Engineer: The surface this minibinder covers is a patch of loops and helix ends on a DJ-1/PfpI domain-containing protein, including the target's C-terminus.

The target is: MKAKVSGLAKVLLFIENNFEDMEAMYPYYRLLEAGFTVDVAGPQQEIVYKGKYGYPLAATVAAEAVTLSDYVALIIPGGQAPDKMRMNEAMVDLVRQADKQGLVIGAICHGPQLLIEADIVRGRNVTCYRSVLTDILNAGGIYHDLEVIMDDNLVTSRTPIDLPAFMQQILKQLI

The 65-residue starting binder is: MTLLEQAQKQFKEMKEEKGMDEAAFIKLARIFLRIVKRLEKRGMDSEEAKKVKKFIKDEKEEFLK

In silico complex, binder last:
């Protein structure tokens, strides 16, 4: 089945096993509804990754094969997936590059673990899943317990209940 | 790759490979102008920023002809 061809730019969505199903799929469909092409980047292309509740999502590109200049935003879902993602140097480097290039970066729940690993939270206003709070502080970030925080190019949120606010803020930057 | 080169690449690809309507063009232009604005706040070279803004302005004028 051919992907939707649109005149809108492309957004990169990170994936790994044990992702929070809603935190990947809600942004995925919100972006498609808005007319964006979404590429799903995992460690290996065409591998089906499974959410922690069983939802399958196939990677459309391997992280090491991503040409970041094709994209205008990067979305990092949470769950347990960020624990593995942060050990993948290609994925961490993409976060670092996206921030350097000023791209919108959305990270929800445990997704900010990648922001910490890329060392891009120092001095910045962010939120996260509560269990990541101390890690944010130790990395020099400024934590807020709010449903969504935008700091320059970073958009962060805490849990699935925050997904509407999360995606509203991201789309506001892309439309 | 510079921001100008990234913009040039994405606008070329959109025009040549994907088909483009006015709404899609305007959204891509806004995205790059917002990126320029963010990078300017971080100390981006003013001449580089001007080149990107001029490129986008020229593309808009060409598209709307």
């Amino acid at each position: 089945m051919k992907a939707k061809v649109s005149g809108l730019a492309k957004v990169l969505l990170f994936i790994e096993n044990n992702f929070e199903d809603m935190e990947a799929m809600y942004p995925y469909y919100r972006l498609l509804e808005a007319g964006f092409t979404v590429d799903v980047a995992g460690p290996q292309q065409e591998i089906v990754y499974k959410g922690k509740y069983g939802y399958p999502l196939a990677a459309t590109v391997a992280a090491e094969a991503v040409t970041l200049s094709d994209y205008v935003a990067l979305i990092i879902p949470g769950g347990q997936a960020p624990d593995k993602m942060r050990m993948n140097e290609a994925m961490v480097d993409l976060v670092r590059q996206a921030d350097k290039q000023g791209l919108v970066i959305g990270a929800i729940c445990h997704g900010p673990q990648l922001l910490i690993e890329a060392d891009i939270v120092r001095g910045r206003n962010v939120t996260c899943y509560r269990s990541v709070l101390t890690d944010i502080l130790n990395a020099g970030g400024i934590y807020h317990d709010l449903e969504v925080i935008m700091d320059d190019n970073l958009v962060t949120s805490r849990t699935p209940i925050d997904l509407p606010a999360f995606m509203q803020q991201i789309l506001k930057q892309l439309i | 790759m510079t921001l100008l080169e990234q913009a040039q690449k994405q606008f070329k690809e959109m025009k040549e490979e994907k088909g483009m309507d006015e709404a899609a063009f305007i959204k891509l232009a806004r995205i790059f102008l917002r990126i320029v604005k963010r990078l300017e706040k971080r100390g981006m070279d003013s001449e580089e920023a001007k080149k990107v803004k001029k490129f986008i302005k020229d593309e808009k004028e060409e598209f709307l002809k």

How do they meet?

Analyst: Binder helix 1 lies along target Ser69, Asp70 and Leu8. Helix 2 runs from target Ile175, past Val72 and Gly102, to Asp99 and Asp152. All structures and binding effects here are computed predictions, and none is a measurement.

Engineer: What does R42D, on helix 2, do to the starting design?

Analyst: Predicted affinity is far lower. Binder Arg42 forms salt bridges with target Asp99 and Asp152, and hydrogen bonds to Asn153 and the Asp99 backbone. With aspartate there, the binder cannot be placed reliably, probably because a negative charge now faces an acidic patch.

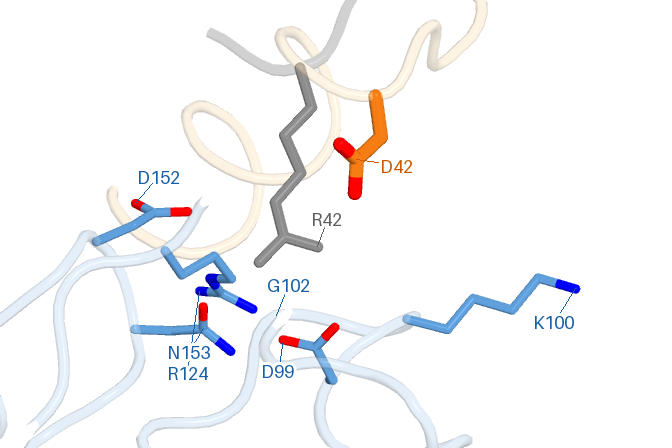
R42D near target Asp99, Asp152 and Asn153, with the old side chain gray, the new one orange and target residues blue. These views use one predicted model apiece and draw its polar contacts as dashes; the text follows the consensus of the predictions, so the two can differ.

Engineer: How about K9Y/K18Q/A24Q/R34Y?

Analyst: This mutant has lower predicted affinity than the start, and it sits differently. Binder Arg34 originally hydrogen bonds to the backbone of target Lys172, Gln173 and Ile175. Tyr34 instead meets target Tyr26, Tyr29, Arg30 and Glu33, while binder Tyr9 and Gln24 reach target Tyr53 and Ile161. No single mutation can be blamed for the move.

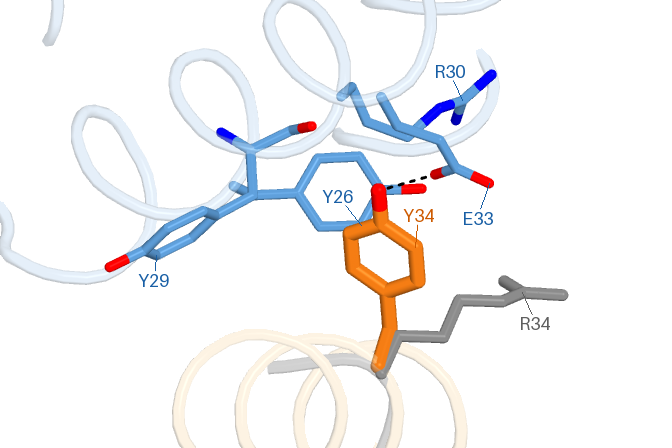
R34Y by target Tyr26, Tyr29, Arg30 and Glu33, with the old binder laid onto the new pose.

Engineer: And R34N alone?

Analyst: It lowers predicted affinity. Binder Asn34 keeps the backbone hydrogen bond to target Gln173 but loses those to Lys172 and Ile175. Asparagine seems too short to span the end of that target helix.

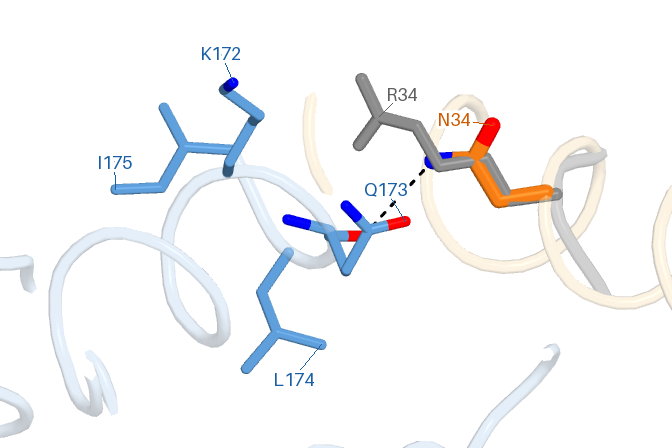
R34N beside target Lys172, Gln173 and Ile175.

Engineer: What comes of I31Y/I35A/K37R/R42K, all on helix 2?

Analyst: Much lower predicted affinity, with no dependable placement. In the start, binder Ile31 rests against target Val72 and Leu174, and binder Ile35 against target Gly102. Altering that nonpolar fit along with the binder's Arg42 network may explain the loss, though the effects cannot be separated.

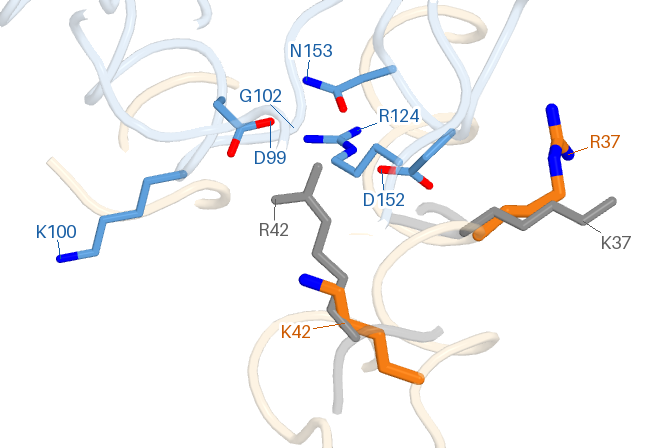
R42K and K37R laid onto the earlier pose, with target Asp99, Asp152 and Asn153.

Engineer: Where does M1S/K9R/E13L/M20I land?

Analyst: Far lower in predicted affinity. Binder Arg9 keeps the salt bridge to target Asp70 but loses the hydrogen bond to Ser69, and binder Met14 leaves target Gly7. Yet binder Leu13 removes a like charge near Asp70, and binder Gln10 gains contact with that aspartate. These mixed changes don't explain so large a drop.

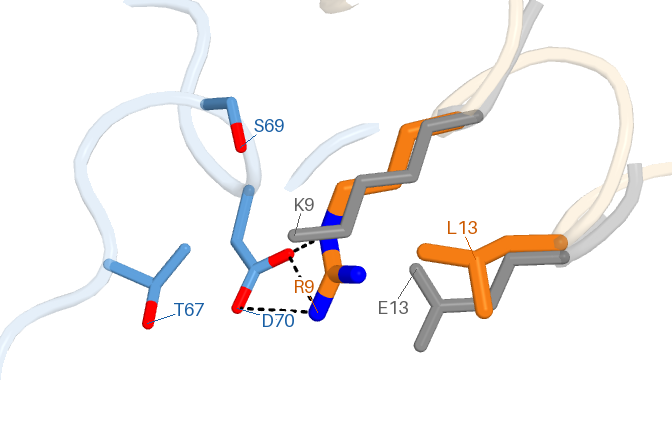
K9R and E13L near target Ser69 and Asp70.

Engineer: What happens with K27V?

Analyst: Predicted affinity is higher, making this mutant the current lead. On helix 2, Lys27 lay against target Ile175, whereas Val27 nestles against target Leu8 and Phe36. A compact nonpolar side chain plausibly suits those hydrophobic residues. Binder Arg30 also gains a hydrogen bond to the target's Ile175 backbone.

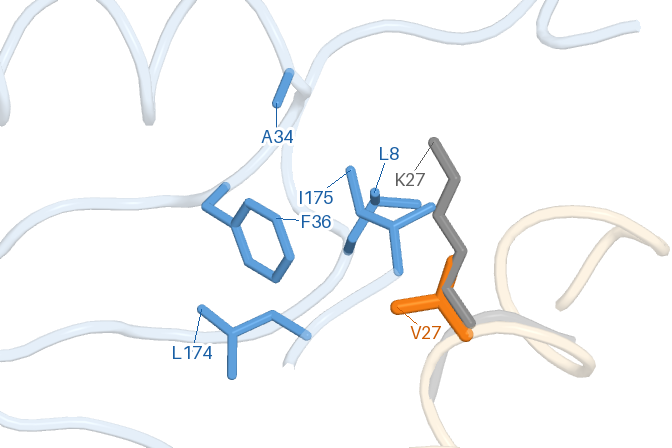
K27V among target Leu8, Phe36 and Ile175.

Engineer: On that background, what about K9L/K18L/G19Y/R30H?

Analyst: The predicted affinity is far lower, and the binder's position becomes uncertain. Leucine cannot reproduce binder Lys9's polar links to target Ser69 and Asp70, and histidine may not reach target Ile175 as binder Arg30 does. Binder positions 18 and 19 previously only grazed the target's N-terminal loop.

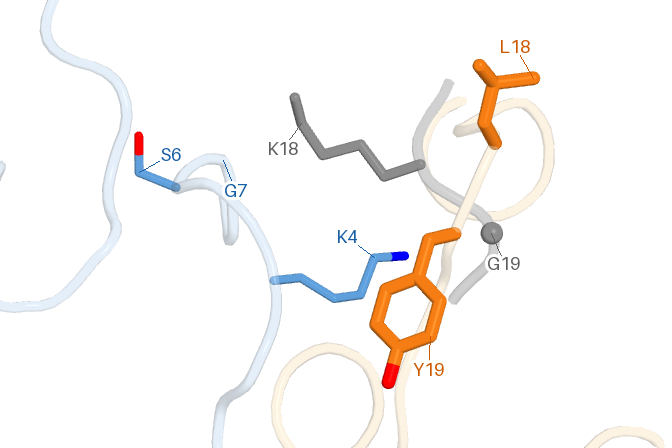
K18L and G19Y laid onto the earlier pose, near target Lys4, Ser6 and Gly7.

Engineer: How does L39Y fare?

Analyst: It makes predicted affinity much lower. Binder Leu39, on helix 2, leans on target Gln101, and with tyrosine no trustworthy arrangement emerges. The larger ring may not fit there.

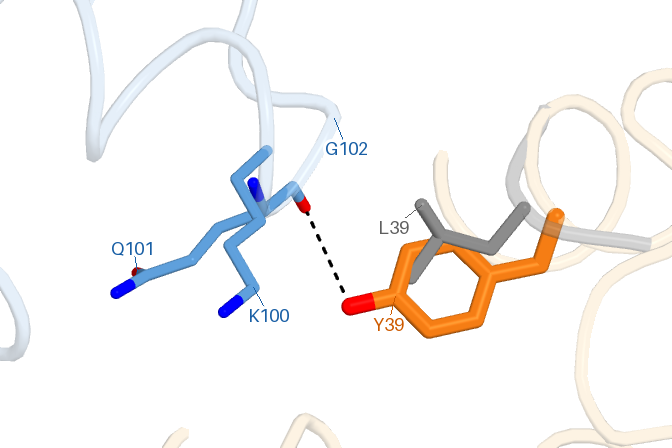
L39Y beside target Lys100, Gln101 and Gly102.

Engineer: And K18R/A23E/L33R/I35R?

Analyst: This combination has higher predicted affinity, so all four join Val27 in the current lead. Binder Arg35 keeps isoleucine's contact with target Gly102, adds Leu103 and hydrogen bonds to the Gln101 backbone. Binder Arg18 bonds to the backbone of target Ser6, and binder Gln6 to target Gln101. The binder's Glu23 and Arg33 make no lasting contact in this mutant, but no mutation is isolated as the cause.

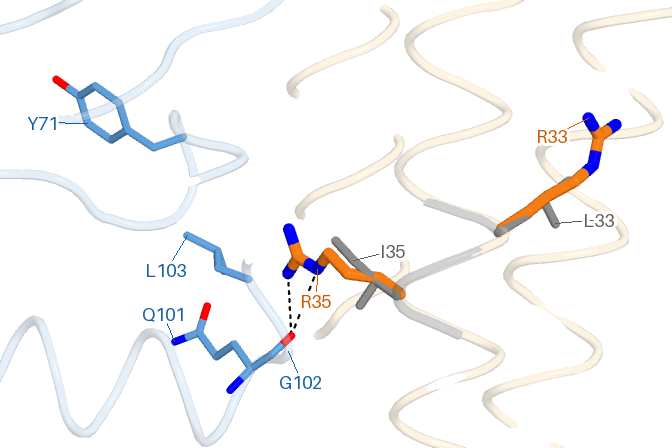
I35R and L33R, with target Gln101, Gly102 and Leu103.

Engineer: What does R35K do?

Analyst: Predicted affinity comes out far lower. Binder Lys35 still touches target Gly102 but loses Leu103 and the Gln101 backbone bond. Since the charge is unchanged, arginine's reach and broad, flat guanidinium group probably matter.

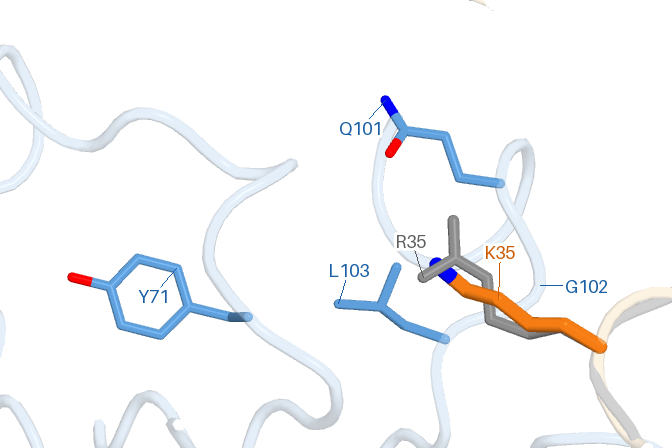
R35K beside target Gln101, Gly102 and Leu103.

Engineer: How about R30W?

Analyst: Lower predicted affinity than the current lead. Binder Trp30 lies against target Leu174 and Ile175 but gives up arginine's bond to the Ile175 backbone. Binder Arg34 and Arg35 also lose backbone bonds to target Gln173 and Gln101, although Arg34 gains another bond to Gln173. The added nonpolar contact apparently does not compensate.

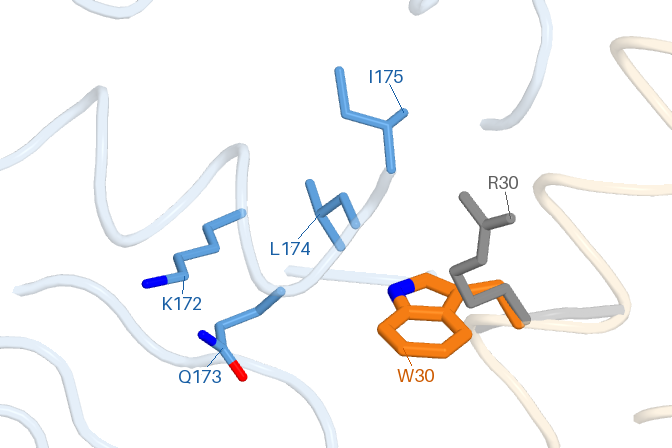
R30W near target Leu174 and Ile175.

Engineer: What follows from Q6I, on helix 1?

Analyst: Affinity is predicted to be higher, and Ile6 is carried forward. It keeps glutamine's contact with target Ser69 while losing the hydrogen bond to target Gln101, so the contacts don't account for the gain.

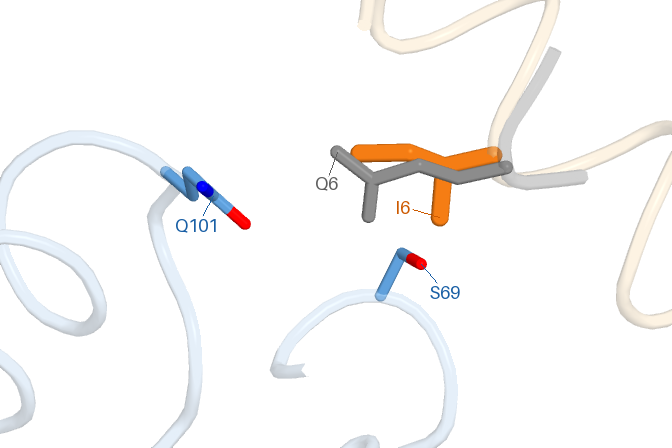
Q6I with target Ser69 and Gln101.

Engineer: And Q10N/A24T/R34A/R35E?

Analyst: Far lower predicted affinity, without a reliable bound arrangement. In the current lead, binder Gln10 bonds to the backbone of target Ser69 and Tyr71, and binder Arg34 to that of target Lys172 and Gln173. Shortening both while reversing the charge beside target Gly102 probably weakens several attachments together.

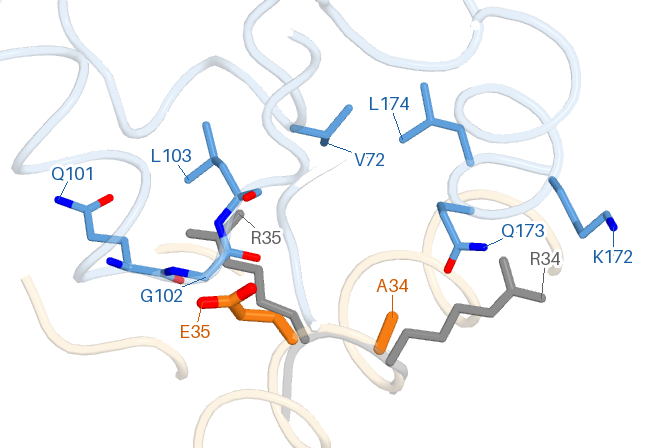
R35E and R34A laid onto the earlier pose, near target Gly102, Leu103, Lys172 and Gln173.

Engineer: What about the charge reversal E16K?

Analyst: Predicted affinity is about the same, and the current lead stays. Neither side chain at this helix 1 position holds onto the target. Binder Glu13 is no longer close to the like charge of target Asp70, with no evident benefit.

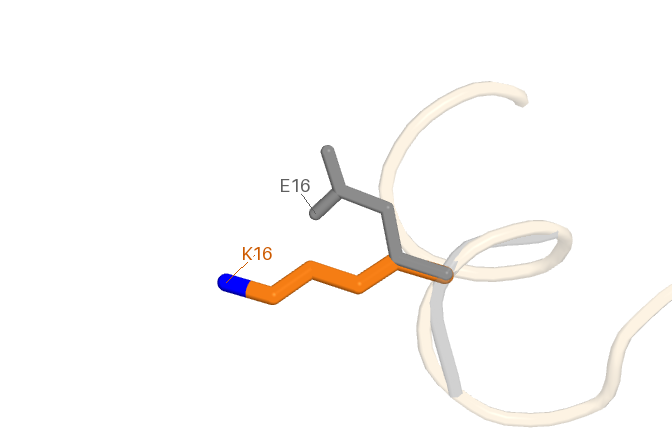
E16K, with no target residue close enough to be drawn.

Engineer: How does K9N/Q10F/E23L/R34T compare?

Analyst: Its predicted affinity is much lower. Binder Asn9 loses target Ser69 and Asp70, and binder Thr34 only brushes target Gln173. Binder Phe10 trades backbone hydrogen bonds for contact with target Asp70, Tyr71 and Val72, while binder Arg18 loses its bond to target Ser6. The lost polar links seem to outweigh the gains, even a new salt bridge from binder Arg38 to target Asp152.

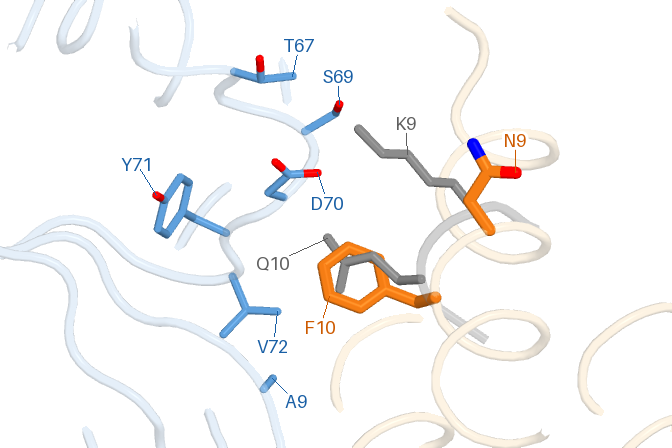
Q10F and K9N near target Ser69, Asp70, Tyr71 and Val72.

Engineer: What is the effect of R38E?

Analyst: A far lower predicted affinity. Binder Arg38 hydrogen bonds to the target's Gly102 backbone and lies against Asp152 and Asn153. Glutamate cannot donate that bond and would probably repel the aspartate, which may be why the mutant finds no convincing position.

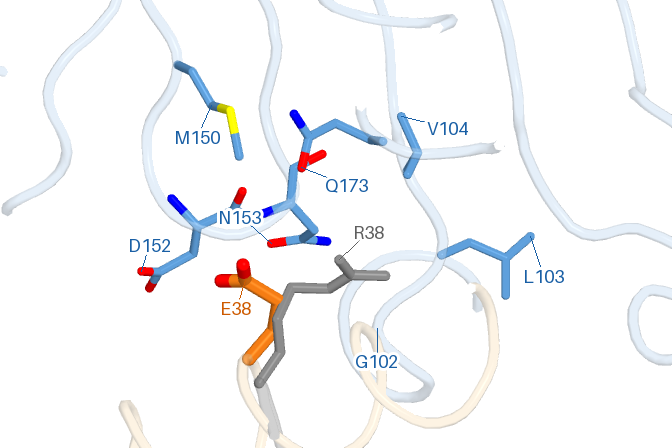
R38E beside target Gly102, Asp152 and Asn153.

Engineer: And K65Q, at the binder's C-terminus?

Analyst: It leaves predicted affinity essentially unchanged and is not kept. Neither lysine nor glutamine makes a persistent contact with the target.

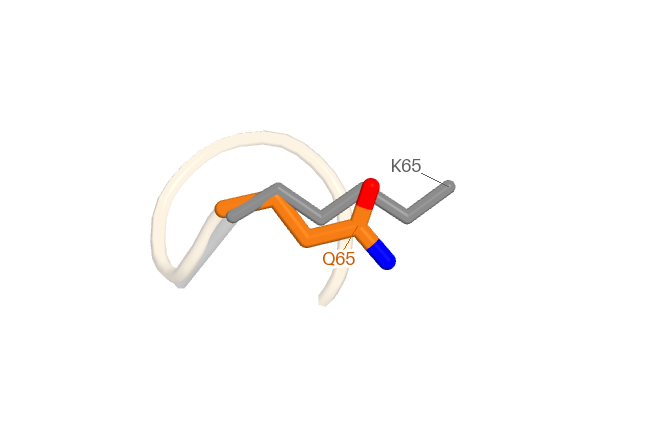
K65Q, with no target residue near enough to show.

Engineer: What does M20F/R35A/R38K/L64E give?

Analyst: Predicted affinity is far lower, and the complex is uncertain. Binder Met20 and Leu64 have no stable target contacts, whereas binder Arg35 and Arg38 both engage the loop around target Gly102. Losing those arginines is the likelier cause, though effects on the binder's fold cannot be excluded.

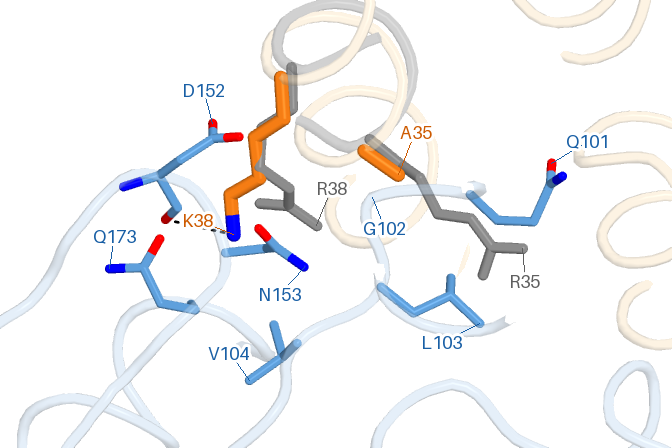
R38K and R35A near target Gly102, Leu103, Asp152 and Asn153.

Engineer: Which design is best overall?

Analyst: The one carrying Q6I/K18R/A23E/K27V/L33R/I35R, with far higher predicted affinity than the start and a confidently modelled interface.

Its sequence is: MTLLEIAQKQFKEMKEERGMDEEAFIVLARIFRRRVKRLEKRGMDSEEAKKVKKFIKDEKEEFLK

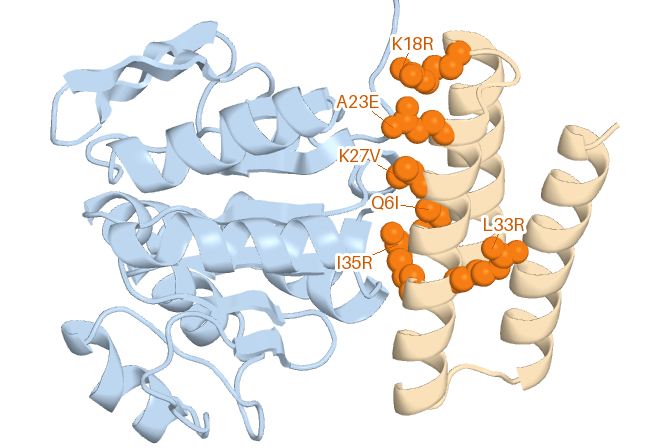
The final complex, with the target pale blue, the binder pale orange and side chains that differ from the start as orange spheres.

Engineer: So what does this target want from a binder?

Analyst: The predictions favor a row of arginines on helix 2. Binder Arg30 and Arg34 hydrogen bond to the target's C-terminal backbone, and binder Arg35 covers target Gly102 and Leu103. Binder Arg38 reaches the Gly102 backbone, while binder Arg42 pairs with target Asp99 and Asp152. Each has a single replacement that lowers predicted affinity.

They also favor modest aliphatic side chains: binder Val27 against target Leu8 and Phe36, binder Leu39 against target Gln101, and binder Ile6 by target Ser69. Binder Ile31 covers target Val72 and Leu174, and binder Lys9, Gln10 and Arg18 add polar links from helix 1, though these four change only in combinations.

The predictions argue against acidic residues at binder positions 38 and 42, bulky rings at 30 and 39, a short side chain at 34, and lysine as a substitute for Arg35.